Interviewer: The target is an SGNH hydrolase-type esterase domain-containing protein from Actinomycetes.

Target sequence: MSRDLRMCFIGDSFVQGIGDPEHRGWVGRVLQATCGDVTAFNLGIRRNTSEDVLRRCWREVAPRTLPDADNRLVVSFGSNDMVEEEGKVRVAPSRCVGNLTSLLDGCRQRAIGALVVGPPPVVDAGEGHLRRTSQLAEEMAALCRSRHVPFIATTQTLACDPAWTREALAGDGAHPGSAGYHRLTDIVLAGRWHEWTARPGQ

Starting minibinder: GEAERLERRLEELIAEHVALVRELLALNDQMRAIQNAPDEELSLDGEEGRARDEELDAQWAAIDRQRKRVIAQAKEVLARM

Designer: Every structure and binding outcome here comes from prediction, not measurement.

Interviewer: What does R32M do in the binder's first helix?

Designer: It is predicted to weaken binding sharply. Arginine forms a salt bridge with target E138, which uncharged methionine cannot replace, and the variant has no reliable docked position.

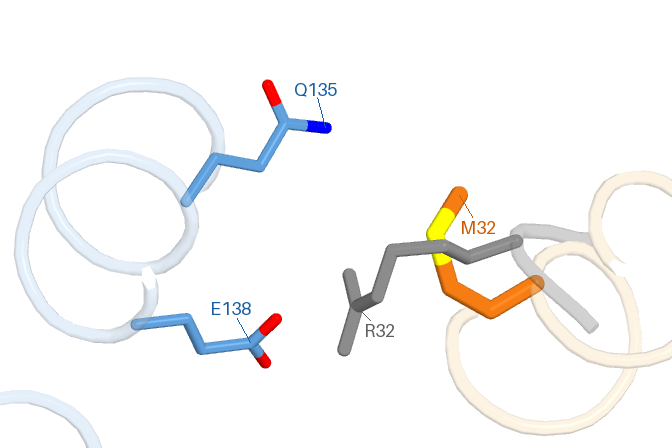
R32M overlaid on the earlier pose near target Q135 and E138, with the old side chain gray, the new orange and target residues blue. The close-ups each come from a single predicted structure, whose polar contacts are dashed; the description keeps to bonds found in a majority of the models.

Interviewer: And V18I, in the same helix?

Designer: This is predicted to strengthen binding greatly and becomes the running best. Both side chains rest against target C160 and P162, but isoleucine's extra carbon may fill that nonpolar patch better. The binder also shifts: its E7 pairs with target R166 and its D57 with target R131, while its R67 leaves target E127.

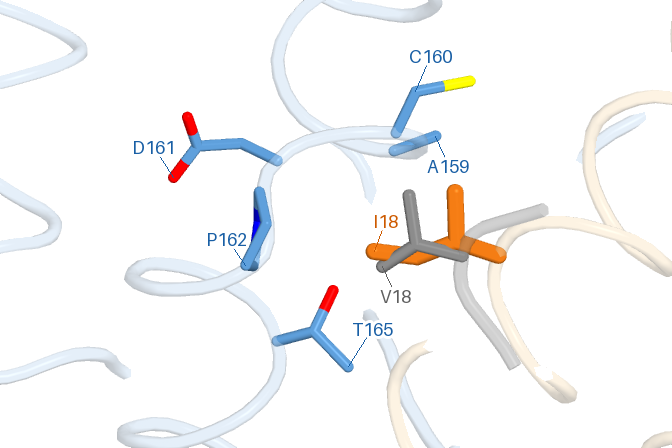
V18I beside target C160, P162 and T165.

Interviewer: What about M31L, R32W, E47P and W60Y?

Designer: Predicted binding weakens greatly, with no dependable pose. Losing the bridge to target E138 may matter, but proline could also disturb the second helix, and these effects cannot be separated.

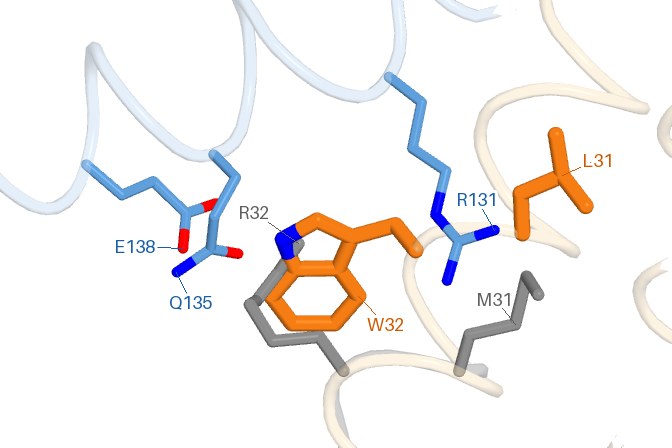
R32W and M31L overlaid on the earlier pose near target R131, Q135 and E138.

Interviewer: Suppose we combine E7Y, I18Y, R32T and W60Y.

Designer: That too is predicted to weaken binding substantially. Binder Y18 still reaches target C160 and P162, and binder Y60 hydrogen-bonds to the backbone of target R131. However, the bridges to target R166 and E138 disappear, which may outweigh those contacts.

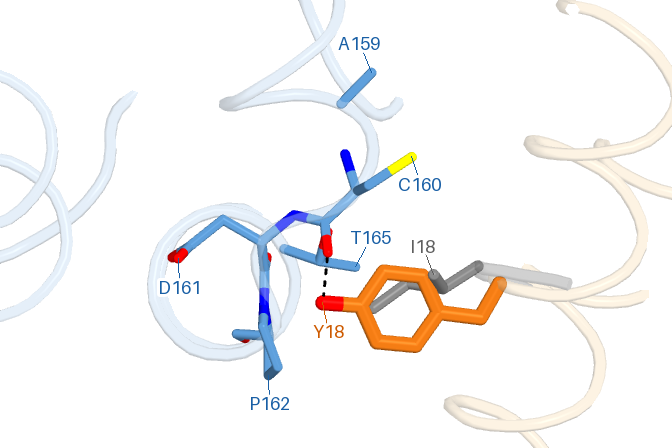
I18Y beside target C160, D161 and P162.

Interviewer: How do R22W, L25Y, R32S and A74Y fare?

Designer: Predicted binding holds about level, so the running best stays. Serine gives up the bridge to target E138, but binder Y25 adds a hydrogen bond to target S134 and binder Y74 leans on target L169, perhaps compensating. The binder's E11 takes over from E7 at target R166.

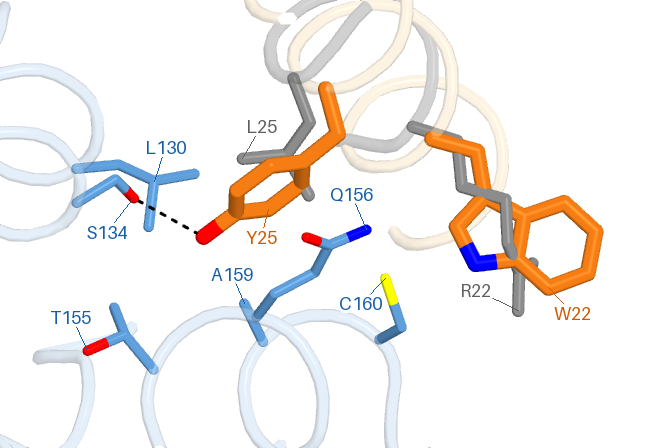
L25Y and R22W near target L130, S134, Q156 and C160.

Interviewer: What about N36R alone?

Designer: It leaves predicted binding essentially unchanged. Neither side chain at this first-helix position keeps steady contact with the target.

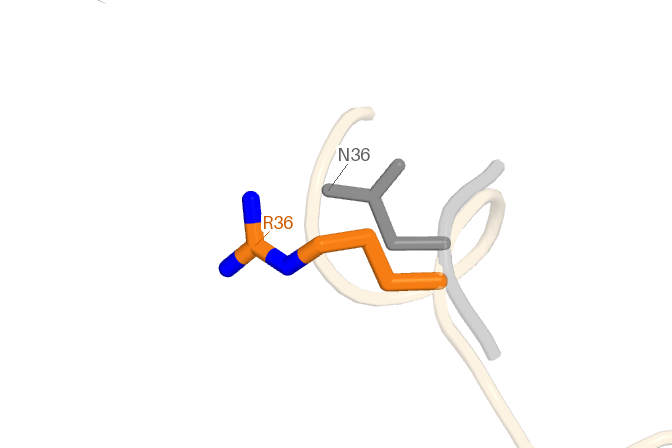
N36R, with no target residue close enough to draw.

Interviewer: And R22Q?

Designer: Little changes in predicted binding. Arginine lies against target C160 and the shorter glutamine only grazes it, so this first-helix contact seems dispensable.

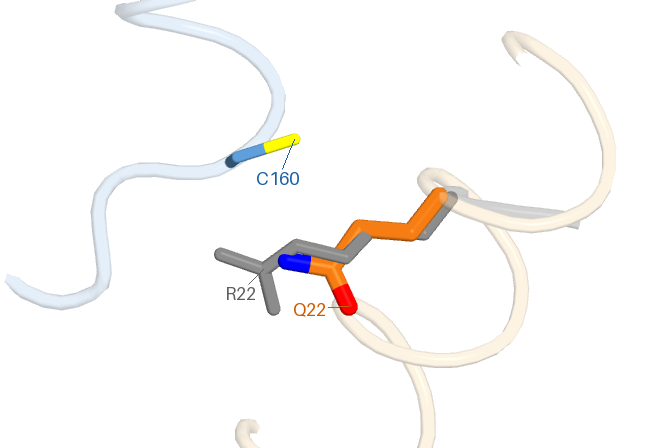
R22Q beside target C160.

Interviewer: What happens with I18L?

Designer: Binding is predicted to stay similar. Leucine covers target C160 and P162 as isoleucine does, although binder I14 and H17 lose some neighboring contacts. Size and nonpolar character probably matter more here than branching. We keep isoleucine.

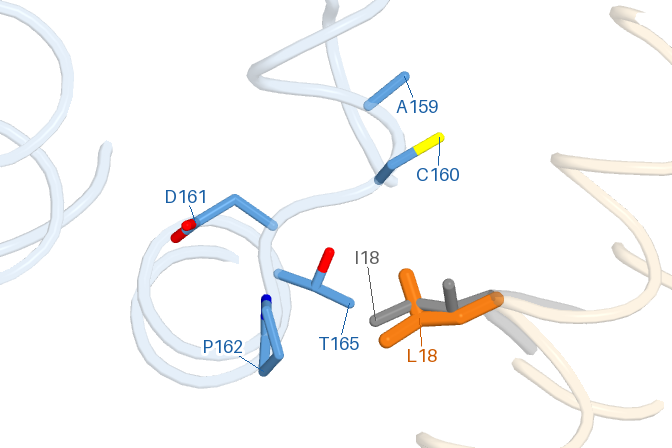
I18L beside target C160, P162 and T165.

Interviewer: Take N28E, R32E, R67K and L78E together.

Designer: They are predicted to weaken binding severely, and no convincing pose emerges. One new glutamate would face the negative target E138, while another replaces a second-helix leucine nestled against target L169 and A170. Either could be costly.

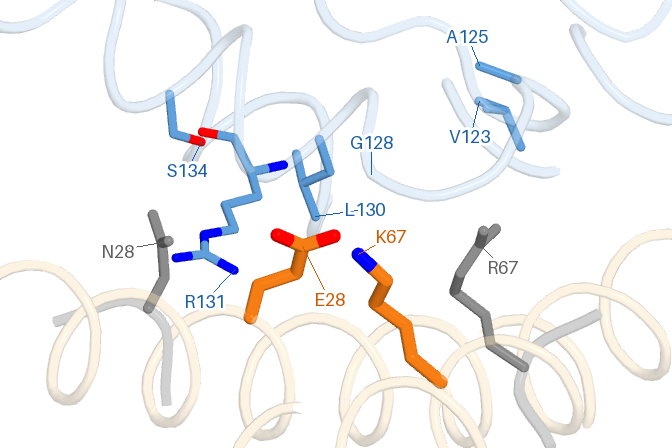
N28E and R67K overlaid on the earlier pose near target V123, R131 and S134.

Interviewer: And R32E by itself?

Designer: A large weakening of binding is predicted, again without a trustworthy pose. Reversing the charge presumably turns attraction to target E138 into repulsion.

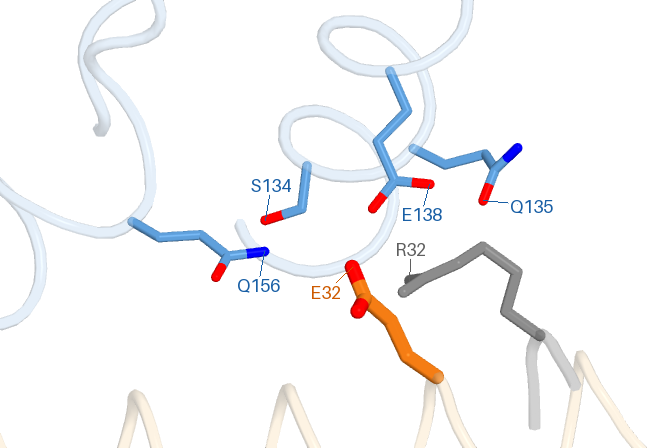
R32E overlaid on the earlier pose near target Q135 and E138.

Interviewer: What does E7D do, early in the first helix?

Designer: It is predicted to weaken binding drastically. Glutamate bridges to target R166, whereas the variant has no reliable placement. Aspartate keeps the charge but is a carbon shorter and less suited to helices, so reach or local stability may be the problem.

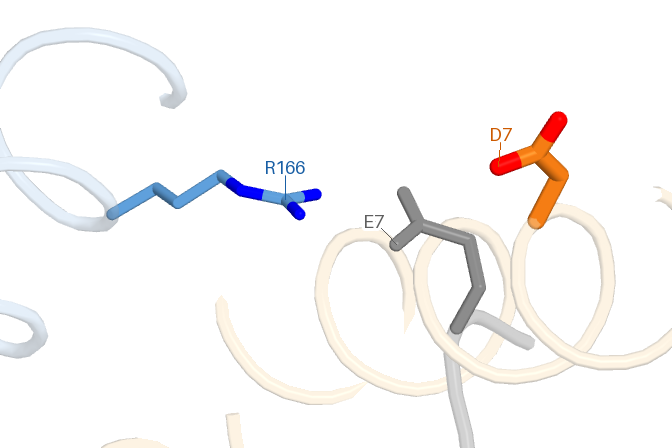
E7D overlaid on the earlier pose beside target R166.

Interviewer: How about R32E with R67K, I71M and M81Q?

Designer: This variant is predicted to bind about as well as the running best, which stays. Binder M71 keeps isoleucine's contacts with target D124 and L169. Yet binder E32 sits near the like-charged target E138, and the bridge to target R131 is lost. The contacts don't explain why R32E is tolerated here.

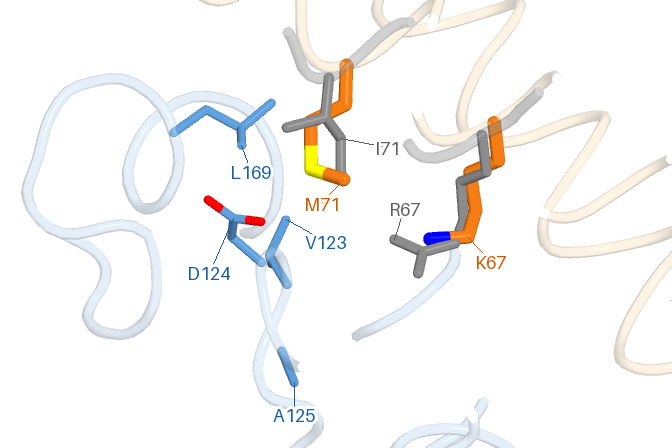
I71M and R67K near target V123, D124 and L169.

Interviewer: What comes of N36R, E40P, W60Y and K68Q?

Designer: Together they are predicted to strengthen binding, giving a new running best. In the second helix, binder Y60 stays against target R131, and binder Q68 touches target G126 as well as E127. Binder R36 skims target E138, and P40 sits in a loop without steady target contact. A snugger fit against the target's loop or a stiffer binder might help, but no single mutation earns the credit.

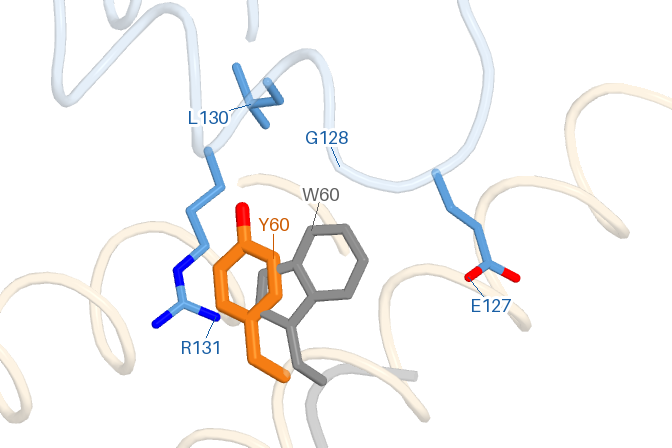
W60Y near target E127, G128 and R131.

Interviewer: From there, what about L10W, R32N, Q68D and L78M?

Designer: Predicted binding becomes much weaker, and the docking is uncertain. Asparagine cannot form the salt bridge with target E138, and aspartate would bring negative charge beside target E127. Both are plausible causes.

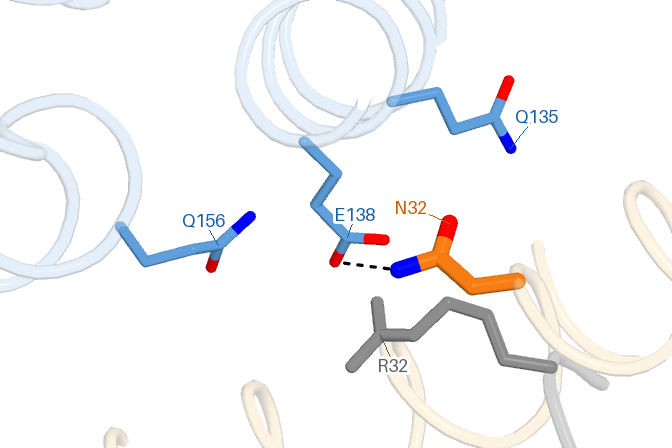
R32N near target Q135, E138 and Q156.

Interviewer: And E7M, I71Q, K75A and L78I?

Designer: These are predicted to weaken binding markedly, leaving no credible pose. They remove the charges that pair with target R166 and D124, and put a polar side chain where isoleucine meets target V123. The damage may be cumulative.

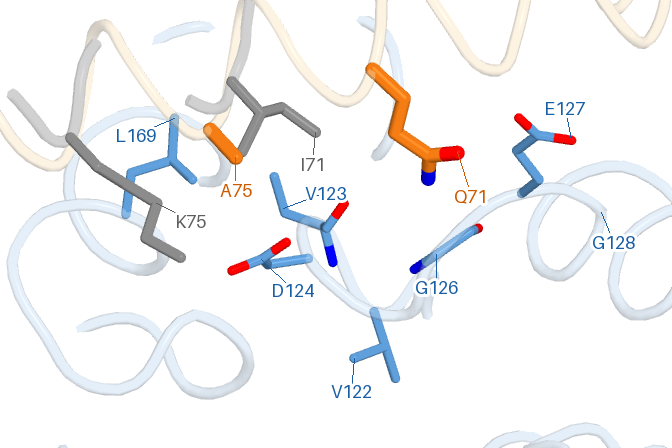
I71Q and K75A overlaid on the earlier pose near target V123 and D124.

Interviewer: What about E7Q, M31P, R32M and K75R?

Designer: The prediction is for far weaker binding, with no settled pose. The charged partners of target R166 and E138 become neutral, and proline may kink the first helix where methionine rests on target R131.

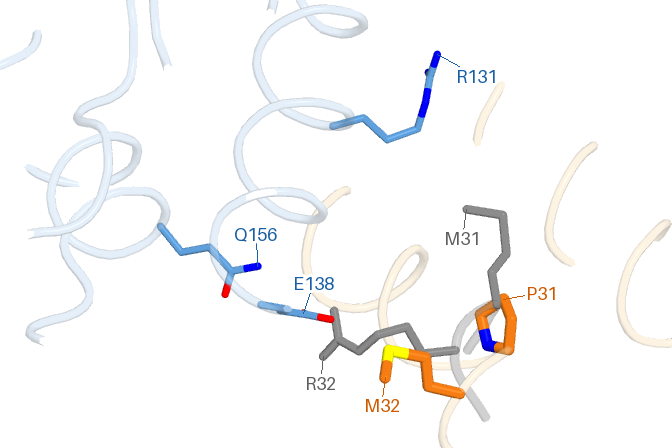
R32M and M31P near target R131, E138 and Q156.

Interviewer: How do R5E, L25F, M31I and D57T compare?

Designer: They make little difference to predicted binding, so none is kept. Binder F25 reaches target L130 as well as Q156, while I31 and T57 only brush target R131. Added nonpolar contact may offset the lost salt bridge there.

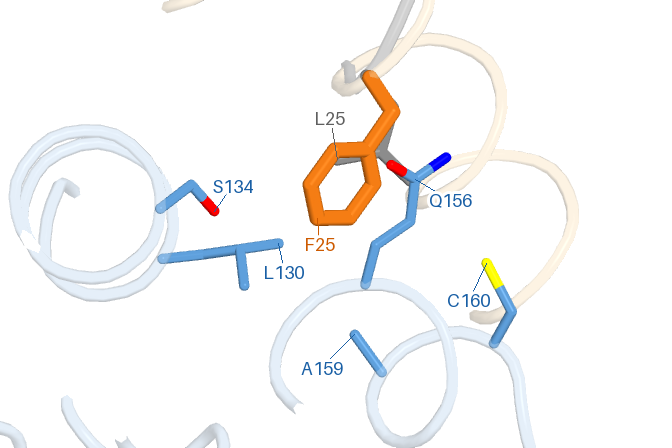
L25F near target L130, S134 and Q156.

Interviewer: And L25A, R36A, D57E and R67Q?

Designer: Predicted binding is again about the same. Binder A25 largely withdraws from target Q156, while binder E57 preserves the bridge to target R131. Position 25 apparently accepts small and large side chains, at least in these combinations.

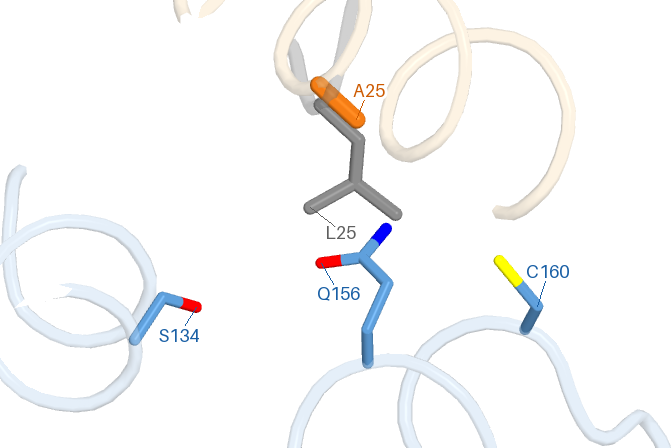
L25A near target S134, Q156 and C160.

Interviewer: Which design is best overall?

Designer: The one carrying V18I, N36R, E40P, W60Y and K68Q, which is predicted to bind far more strongly than the start.

Its sequence: GEAERLERRLEELIAEHIALVRELLALNDQMRAIQRAPDPELSLDGEEGRARDEELDAQYAAIDRQRQRVIAQAKEVLARM

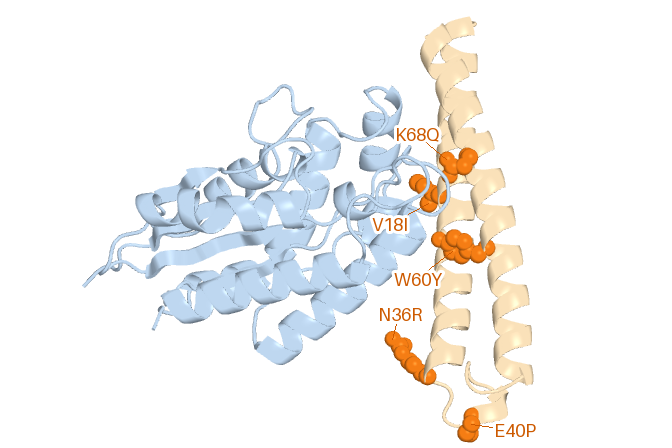
The final complex, with the target pale blue, the binder pale orange and side chains changed from the start as orange spheres.

Interviewer: So what does this target want from a binder?

Designer: The predictions favor a medium-sized nonpolar side chain, isoleucine or leucine, at binder position 18 against target C160 and P162. They also favor glutamate at 7 for target R166 and arginine at 32 for target E138, although some combinations tolerate losing R32.

The second helix presents Y60 and D57 to target R131, Q68 to target G126 and E127, K75 to target D124, I71 to target V123, and L78 to target L169 and A170. Evidence for these comes only from combined mutations, and D57 appears replaceable. Binder positions 22, 25 and 36 look permissive.

The predictions argue most clearly against shortening E7 or swapping R32 alone for methionine or glutamate. Helix prolines and added acids facing acidic or nonpolar target patches also look risky, though less certainly.